# Tuning a nanobody against an anti-sigma B factor antagonist

The nanobody (VHH) studied here covers a mostly helical surface of the anti-sigma B factor antagonist from Nonomuraea. This surface mixes hydrophobic side chains with small polar ones, aspartates and several arginines.

Target sequence: MEERGQGQKDGLAIGMWHSDVCPVIGLQGELQAATIGDFFDQMGRVLADRPDVVVVDLSRVAFCDFDGVSALAGADRRARQLGARLVLAGAQGRCAQILHRTGLDRILRPLPIEAQAATTMPA

Starting nanobody: QVQLQESGGGLVQAGGSLRLSCAASGRIFRINLMGWYRQAPGKERELVATIFIDGEIDYADSVRGRFTIARDNAKNTVYLQMNSLNPEDTAVYYCNAFATPEDTGYLEQYWGQGTQVTVSS

In silico complex, binder last:
């Protein structure tokens, strides 16, 4: 049984692990209205430990719409309220495009893909 | 807080035109994009047109060439000019925006309450 914050099975899979100094929430699949609830639940569990930094790994997110962007913006707000810094990592393809077009990439400043390989979830 | 107010909907005959307006109000630091969605009875809400802060525009394929979106940054208002309307354009049209209010500093998504457009044959 995997206890690293396994999330919803249909549409969005969520994993959690720790890199050296911070938790990482790995997302795989689609980030949209039907799937953001599980993301918020996992974010809440991670933030309860009061980390300084939380990484959200988007490298395996195949689809993200405006509801997904709104969820990421909301997660950033929740993290800041609890003294944490949210970092988006690994966005590519359509996910990166919507982050850019909504301006979220300029607010959160996602990590470059090369650096993100060191923070991605274990194989 | 940001509020979106739509106007301009109504009943029109096929082949006609309507112009929708959506004004954003409140103490706003920045509006990154504004746009329009629509939802016909029994269908999912779909994107119609978006205009971004840098002036880039996206249209749904079903309205390209017939609808024109424009933004007046000084008034924080977006317009949707809808020409050559057909019955398939009948829907509730919703204004949408991603914006940062001055009081919270957070990027948020905002929606209007919707305006009905009905195209009779």
């Amino acid at each position: 049984m995997e206890e690293r914050g396994q999330g919803q099975k249909d549409g969005l899979a969520i994993g959690m692990w720790h890199s050296d100094v911070c938790p990482v929430i790995g997302l795989q699949g689609e980030l949209q209205a039907a799937t953001i609830g599980d993301f918020f639940d996992q974010m809440g569990r991670v933030l309860a430990d009061r980390p300084d930094v939380v990484v959200v790994d988007l490298s395996r997110v195949a689809f993200c719409d405006f509801d997904g962007v709104s969820a990421l913006a909301g997660a950033d707000r929740r993290a800041r309220q609890l003294g944490a810094r949210l970092v988006l990592a690994g966005a590519q393809g359509r996910c990166a495009q919507i982050l850019h077009r909504t301006g979220l990439d300029r607010i959160l400043r996602p990590l470059p893909i090369e650096a993100q390989a060191a923070t991605t979830m274990p194989a | 807080q940001v509020q979106l107010q739509e106007s301009g909907g109504g009943l029109v005959q096929a082949g006609g035109s309507l112009r929708l307006s959506c004004a954003a109000s409140g103490r706003i630091f920045r509006i990154n994009l504004m746009g329009w969605y629509r939802q016909a009875p029994g269908k999912e809400r779909e994107l119609v047109a978006t205009i971004f802060i840098d002036g880039e525009i996206d249209y749904a394929d079903s309205v390209r060439g017939r609808f024109t979106i424009a933004r007046d940054n000084a008034k924080n208002t977006v317009y949707l000019q809808m020409n050559s309307l057909n019955p398939e354009d009948t829907a509730v049209y919703y204004c949408n925006a991603f914006a940062t209010p001055e009081d919270t500093g957070y990027l948020e998504q905002y929606w209007g309450q919707g305006t009905q457009v009905t195209v009779s044959s």

All structures and outcomes below are computed, and none has been confirmed by experiment. Each design adds a mutation to the template, meaning the best design so far, and is compared with it. Mutations are always in the binder, and numbering runs sequentially along each chain rather than by an antibody scheme.

## Design 1: N96Y

Asn96, in the binder's CDR3, only grazes target Phe66. The prediction flags N96Y as a possible affinity gain, and it enters the template.

Tyr96 packs against Phe66, and binder Leu47 now does too. The likely reason is that a hydrophobic phenyl ring is better covered by another ring than by a small polar amide.

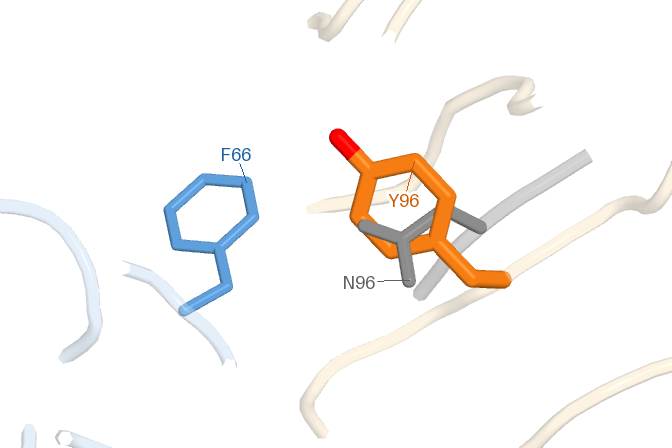
N96Y beside target Phe66, with the old side chain in gray, the new one in orange and the target in blue. These views use one predicted model apiece and draw its polar contacts as dashes; some don't hold up in repeat predictions, and the text doesn't count them.

## Design 2: L107G

Leu107 in CDR3 rests against target Leu104 and Ile107. In the model, L107G appears to compromise binding, so the template keeps leucine.

No reliable pose emerges, leaving no new contacts to inspect. Glycine removes the side chain and loosens the backbone, which plausibly leaves this hydrophobic patch uncovered.

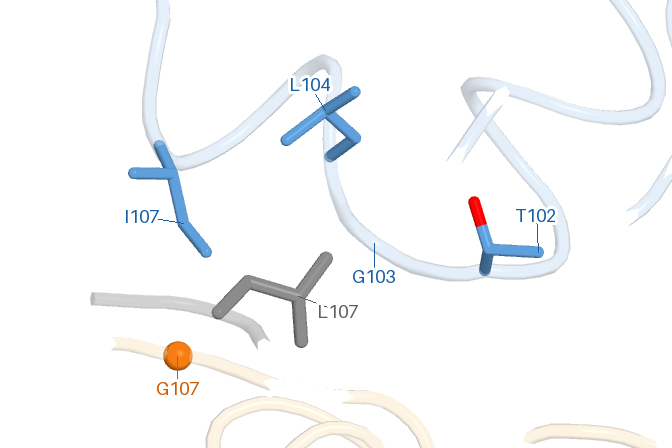
L107G with target Thr102, Gly103, Leu104 and Ile107.

## Design 3: L107D

L107D puts an acid in place of the same leucine, next to target Leu104 and Ile107. Modelled with the target, this variant is seemingly a far weaker binder and is set aside.

Again the complex cannot be placed with confidence. Stripping water from a carboxylate to bury it among hydrocarbons is costly, which may explain why aspartate does even more harm than glycine.

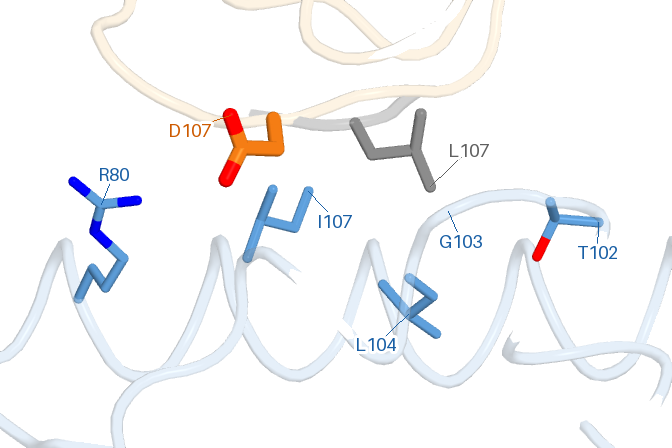
L107D with target Arg80, Thr102, Gly103, Leu104 and Ile107.

## Design 4: N32L

Asn32 in CDR1 lies against target Thr102 and hydrogen-bonds to its backbone. For N32L, the predicted outcome is a large loss of affinity, and Asn32 stays.

The resulting pose is too uncertain to read. Leucine is roughly asparagine's shape but has no polar group, so it probably leaves the target backbone without a partner.

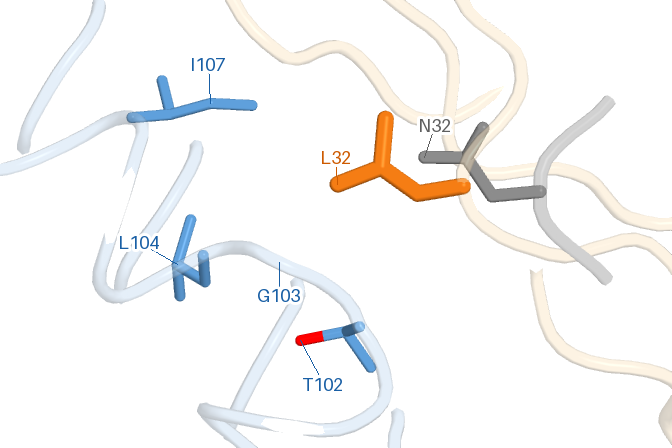
N32L with target Thr102, Gly103, Leu104 and Ile107.

## Design 5: R30I

Arg30 in CDR1 sits near another positive charge, target Arg106. For R30I, computed affinity stays about level with the template, which is retained.

Ile30 makes no lasting target contact, and binder Leu107 loses touch with target Ile107. Either the repulsion matters little, or relieving it is offset by the lost packing.

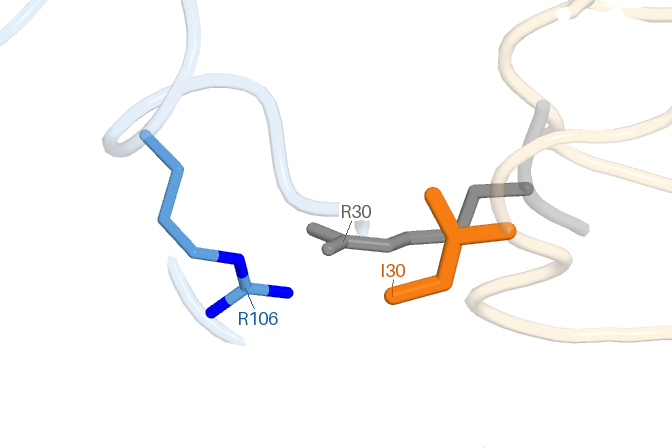
R30I with target Arg106.

## Design 6: F52N

Phe52 in CDR2 leans on target Phe66 and Arg101. Predicted affinity for the F52N variant goes up, and it becomes the template.

Asn52 hydrogen-bonds to the backbone of Arg101. Binder Asn32 and Leu33 gain packing with target Gly103 and Arg101, respectively, and binder Asp54 forms a salt bridge with target Arg106. A smaller polar residue may let both loops settle closer to the target.

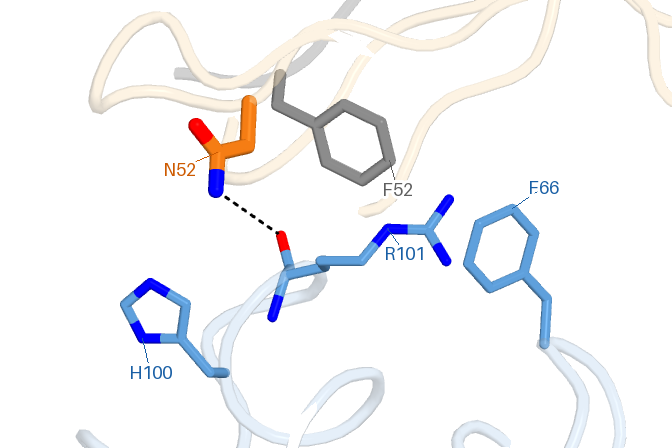
F52N with target Phe66, His100 and Arg101.

## Design 7: E56S

Glu56 in CDR2 hydrogen-bonds to target His100. The model flags E56S as a possible large affinity loss, so glutamate remains.

Ser56 has no stable contact with the target, and the salt bridge from binder Asp54 to target Arg106 disappears. Serine lacks both glutamate's reach and its negative charge, either of which could matter beside this basic stretch of the target.

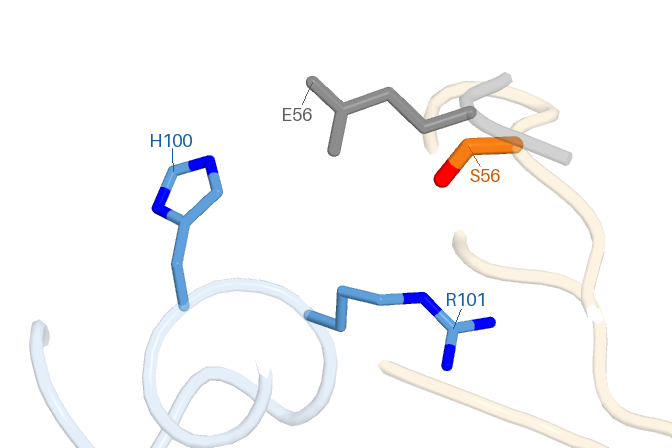
E56S with target His100 and Arg101.

## Design 8: F98I

Phe98 in CDR3 nestles among target Phe66, Val69, Ser70 and Thr102. By the calculation, F98I appears to compromise binding severely and is dropped.

Ile98 reaches only Thr102. At target Arg101, binder Asp58 gains packing while binder Leu33 loses it. Hydrophobicity alone seems insufficient here, since a short, branched side chain cannot span the site as a flat ring does.

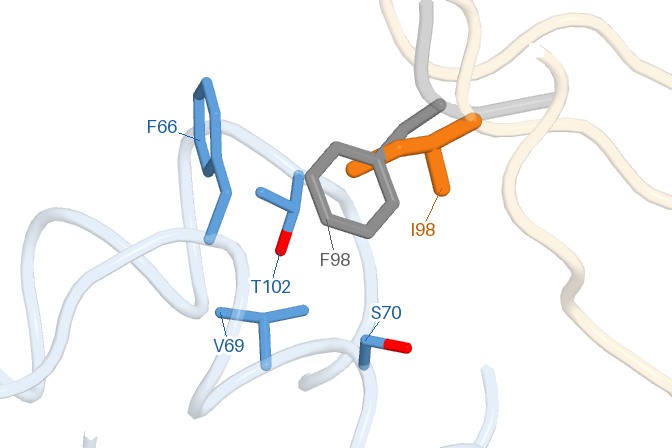
F98I with target Phe66, Val69, Ser70 and Thr102.

## Design 9: L33F

Leu33 in CDR1 touches target Phe66, Arg101 and Thr102. In the modelled complex, the L33F variant looks like a much weaker binder, and the template is unchanged.

Phe33 touches the same residues, so the contacts do not explain the loss. Crowding by the larger ring is one possibility.

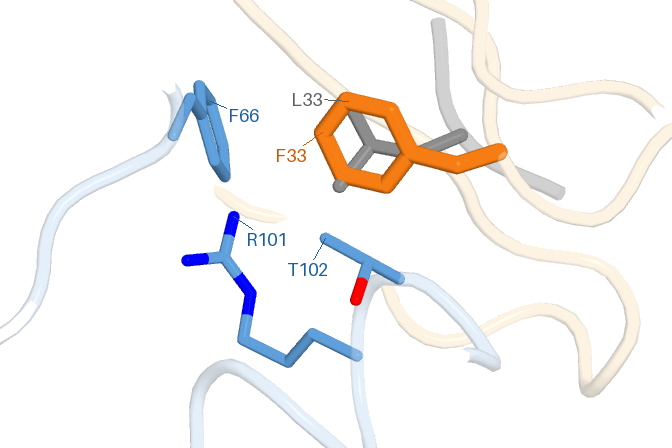
L33F with target Phe66, Arg101 and Thr102.

## Design 10: Y96G

Y96G removes the CDR3 ring that lies against target Phe66. The predicted outcome is essentially no change in affinity, and the template keeps Tyr96.

Gly96 has no persistent target contact, and binder Leu33 slips away from target Arg101. Tyrosine thus seems to offer little net benefit over glycine in this template, perhaps because accommodating its bulk costs about what its packing earns.

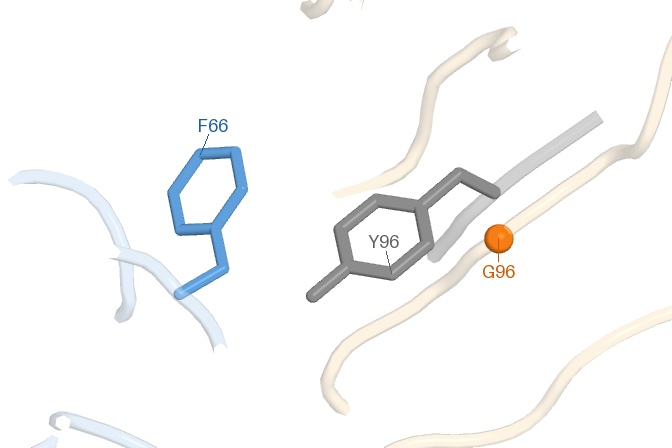
Y96G with target Phe66.

## Design 11: N52T

Binder Asn52 hydrogen-bonds to the backbone of target Arg101. With N52T, modelled affinity holds roughly level, and the mutation is not carried forward.

Thr52 packs against Arg101 instead. Binder Glu56 loses its hydrogen bond to target His100, and binder Asp58 its salt bridge to Arg101. This suggests that the gain from F52N owes more to shedding bulk than to a particular bond. Likewise, the His100 bond alone is unlikely to explain the cost of E56S.

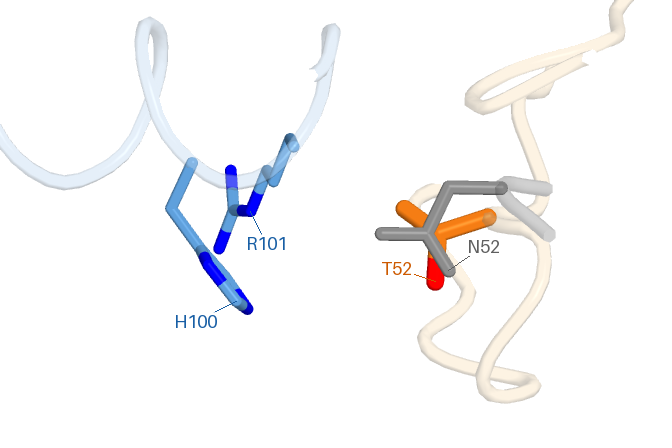
N52T with target His100 and Arg101.

## Design 12: Q109R

Gln109 in CDR3 hydrogen-bonds to target Asp67 and touches target Ser70. Predicted affinity goes up with Q109R, which joins the template.

Arg109 packs against Asp67 and forms a salt bridge with it. The gain probably comes from giving this acid an oppositely charged partner in place of a neutral one.

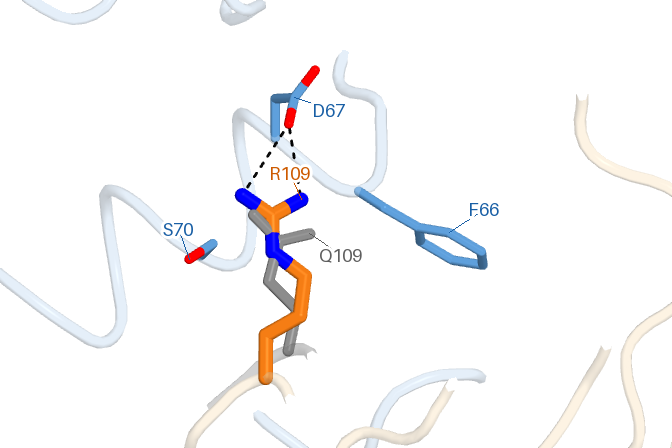
Q109R with target Phe66, Asp67 and Ser70.

## Design 13: Y106R

Tyr106 in CDR3 lies along target Arg77 and Arg80. The prediction marks Y106R as a possible affinity gain, and it is carried forward.

The binder's new Arg106 keeps that packing and adds a salt bridge to target Asp76, while binder Glu108 gains packing with Arg77. The bridge apparently outweighs the nearby positive charge of Arg80, so even a basic patch can accept arginine when an acid is within reach.

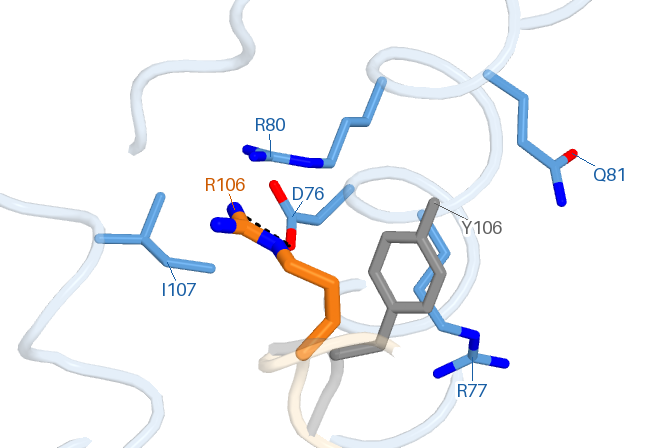
Y106R with target Asp76, Arg77, Arg80, Gln81 and Ile107.

## Design 14: Y96I

Binder Tyr96 still rests on target Phe66. In the model, Y96I appears to boost binding, and this variant becomes the template.

Ile96 also contacts Phe66, while binder Arg109 loses a hydrogen bond it had been making to target Ser70. These contacts do not account for the gain. Isoleucine may supply the hydrophobic packing that asparagine and glycine lack, without tyrosine's bulk.

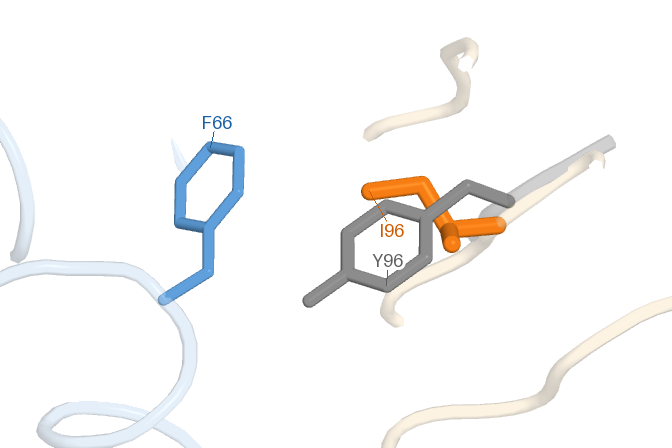
Y96I with target Phe66.

## Design 15: F98A

F98A leaves a methyl group where the binder's ring meets target Phe66, Val69, Ser70 and Thr102. As modelled, the variant is seemingly a far weaker binder, so Phe98 stays.

The prediction yields no trustworthy pose. Together with F98I, this suggests that the interface depends on a ring filling this site.

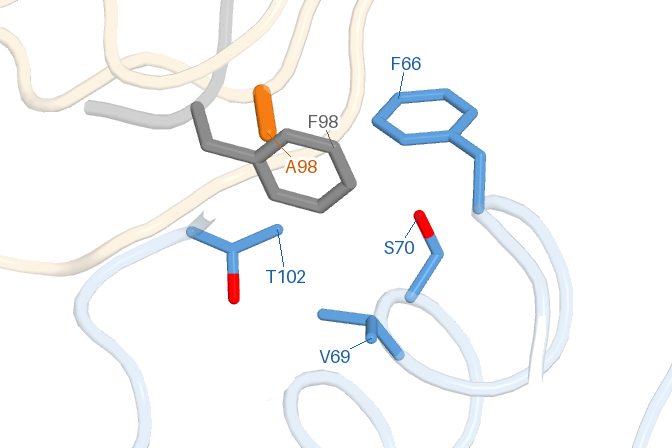
F98A with target Phe66, Val69, Ser70 and Thr102.

## Design 16: F98Y

F98Y adds a hydroxyl to the same ring, amid target Phe66, Val69, Ser70 and Thr102. The predicted outcome is a loss of affinity, and the template stands.

Tyr98 packs against Phe66, Val69 and Thr102, and hydrogen-bonds to Ser70 and the backbone of Phe66. Binder Arg109 trades its packing on Ser70 for a hydrogen bond. Keeping the ring probably makes this loss milder than with isoleucine or alanine, but the new bonds may not repay the cost of burying a hydroxyl.

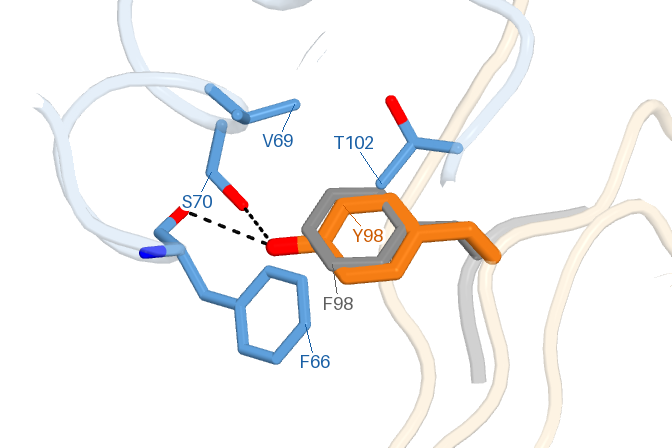
F98Y with target Phe66, Val69, Ser70 and Thr102.

## The resulting nanobody

The best overall is design 14, which carries F52N/N96I/Y106R/Q109R relative to the start. It is predicted to bind far better than the starting nanobody, and its interface is modelled with confidence.

Final sequence: QVQLQESGGGLVQAGGSLRLSCAASGRIFRINLMGWYRQAPGKERELVATINIDGEIDYADSVRGRFTIARDNAKNTVYLQMNSLNPEDTAVYYCIAFATPEDTGRLERYWGQGTQVTVSS

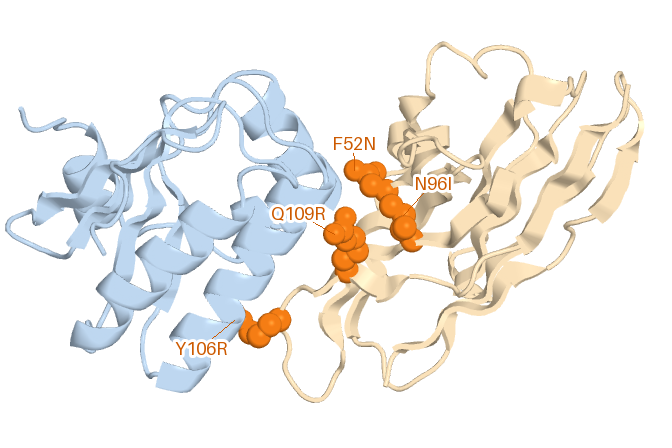
The whole final complex, with the target in pale blue, the binder in pale orange and the F52N/N96I/Y106R/Q109R side chains as orange spheres.

## What this target wants from a binder

The predictions favor closely fitted hydrophobic cover for target Phe66. Binder Phe98, Leu33 and Ile96 provide it, joined by Thr50 and the framework residues Tyr37 and Leu47. Among the residues tried, phenylalanine does best at position 98 and leucine at 33, while the more tolerant position 96 prefers isoleucine. A second hydrophobic patch, target Leu104 and Ile107, favors keeping binder Leu107.

Along target His100 to Thr102, the predictions favor polar partners on the binder: asparagine at 32, a small residue such as asparagine or threonine at 52, and glutamate at 56. They also favor pairing target Asp67 with binder Arg109, and target Asp76 with binder Arg106.

The changes to avoid, by the same predictions, are removing or hydroxylating the ring at binder position 98, placing phenylalanine at 33 or 52, putting glycine or aspartate at 107, swapping Asn32 for leucine, and shortening Glu56 to serine.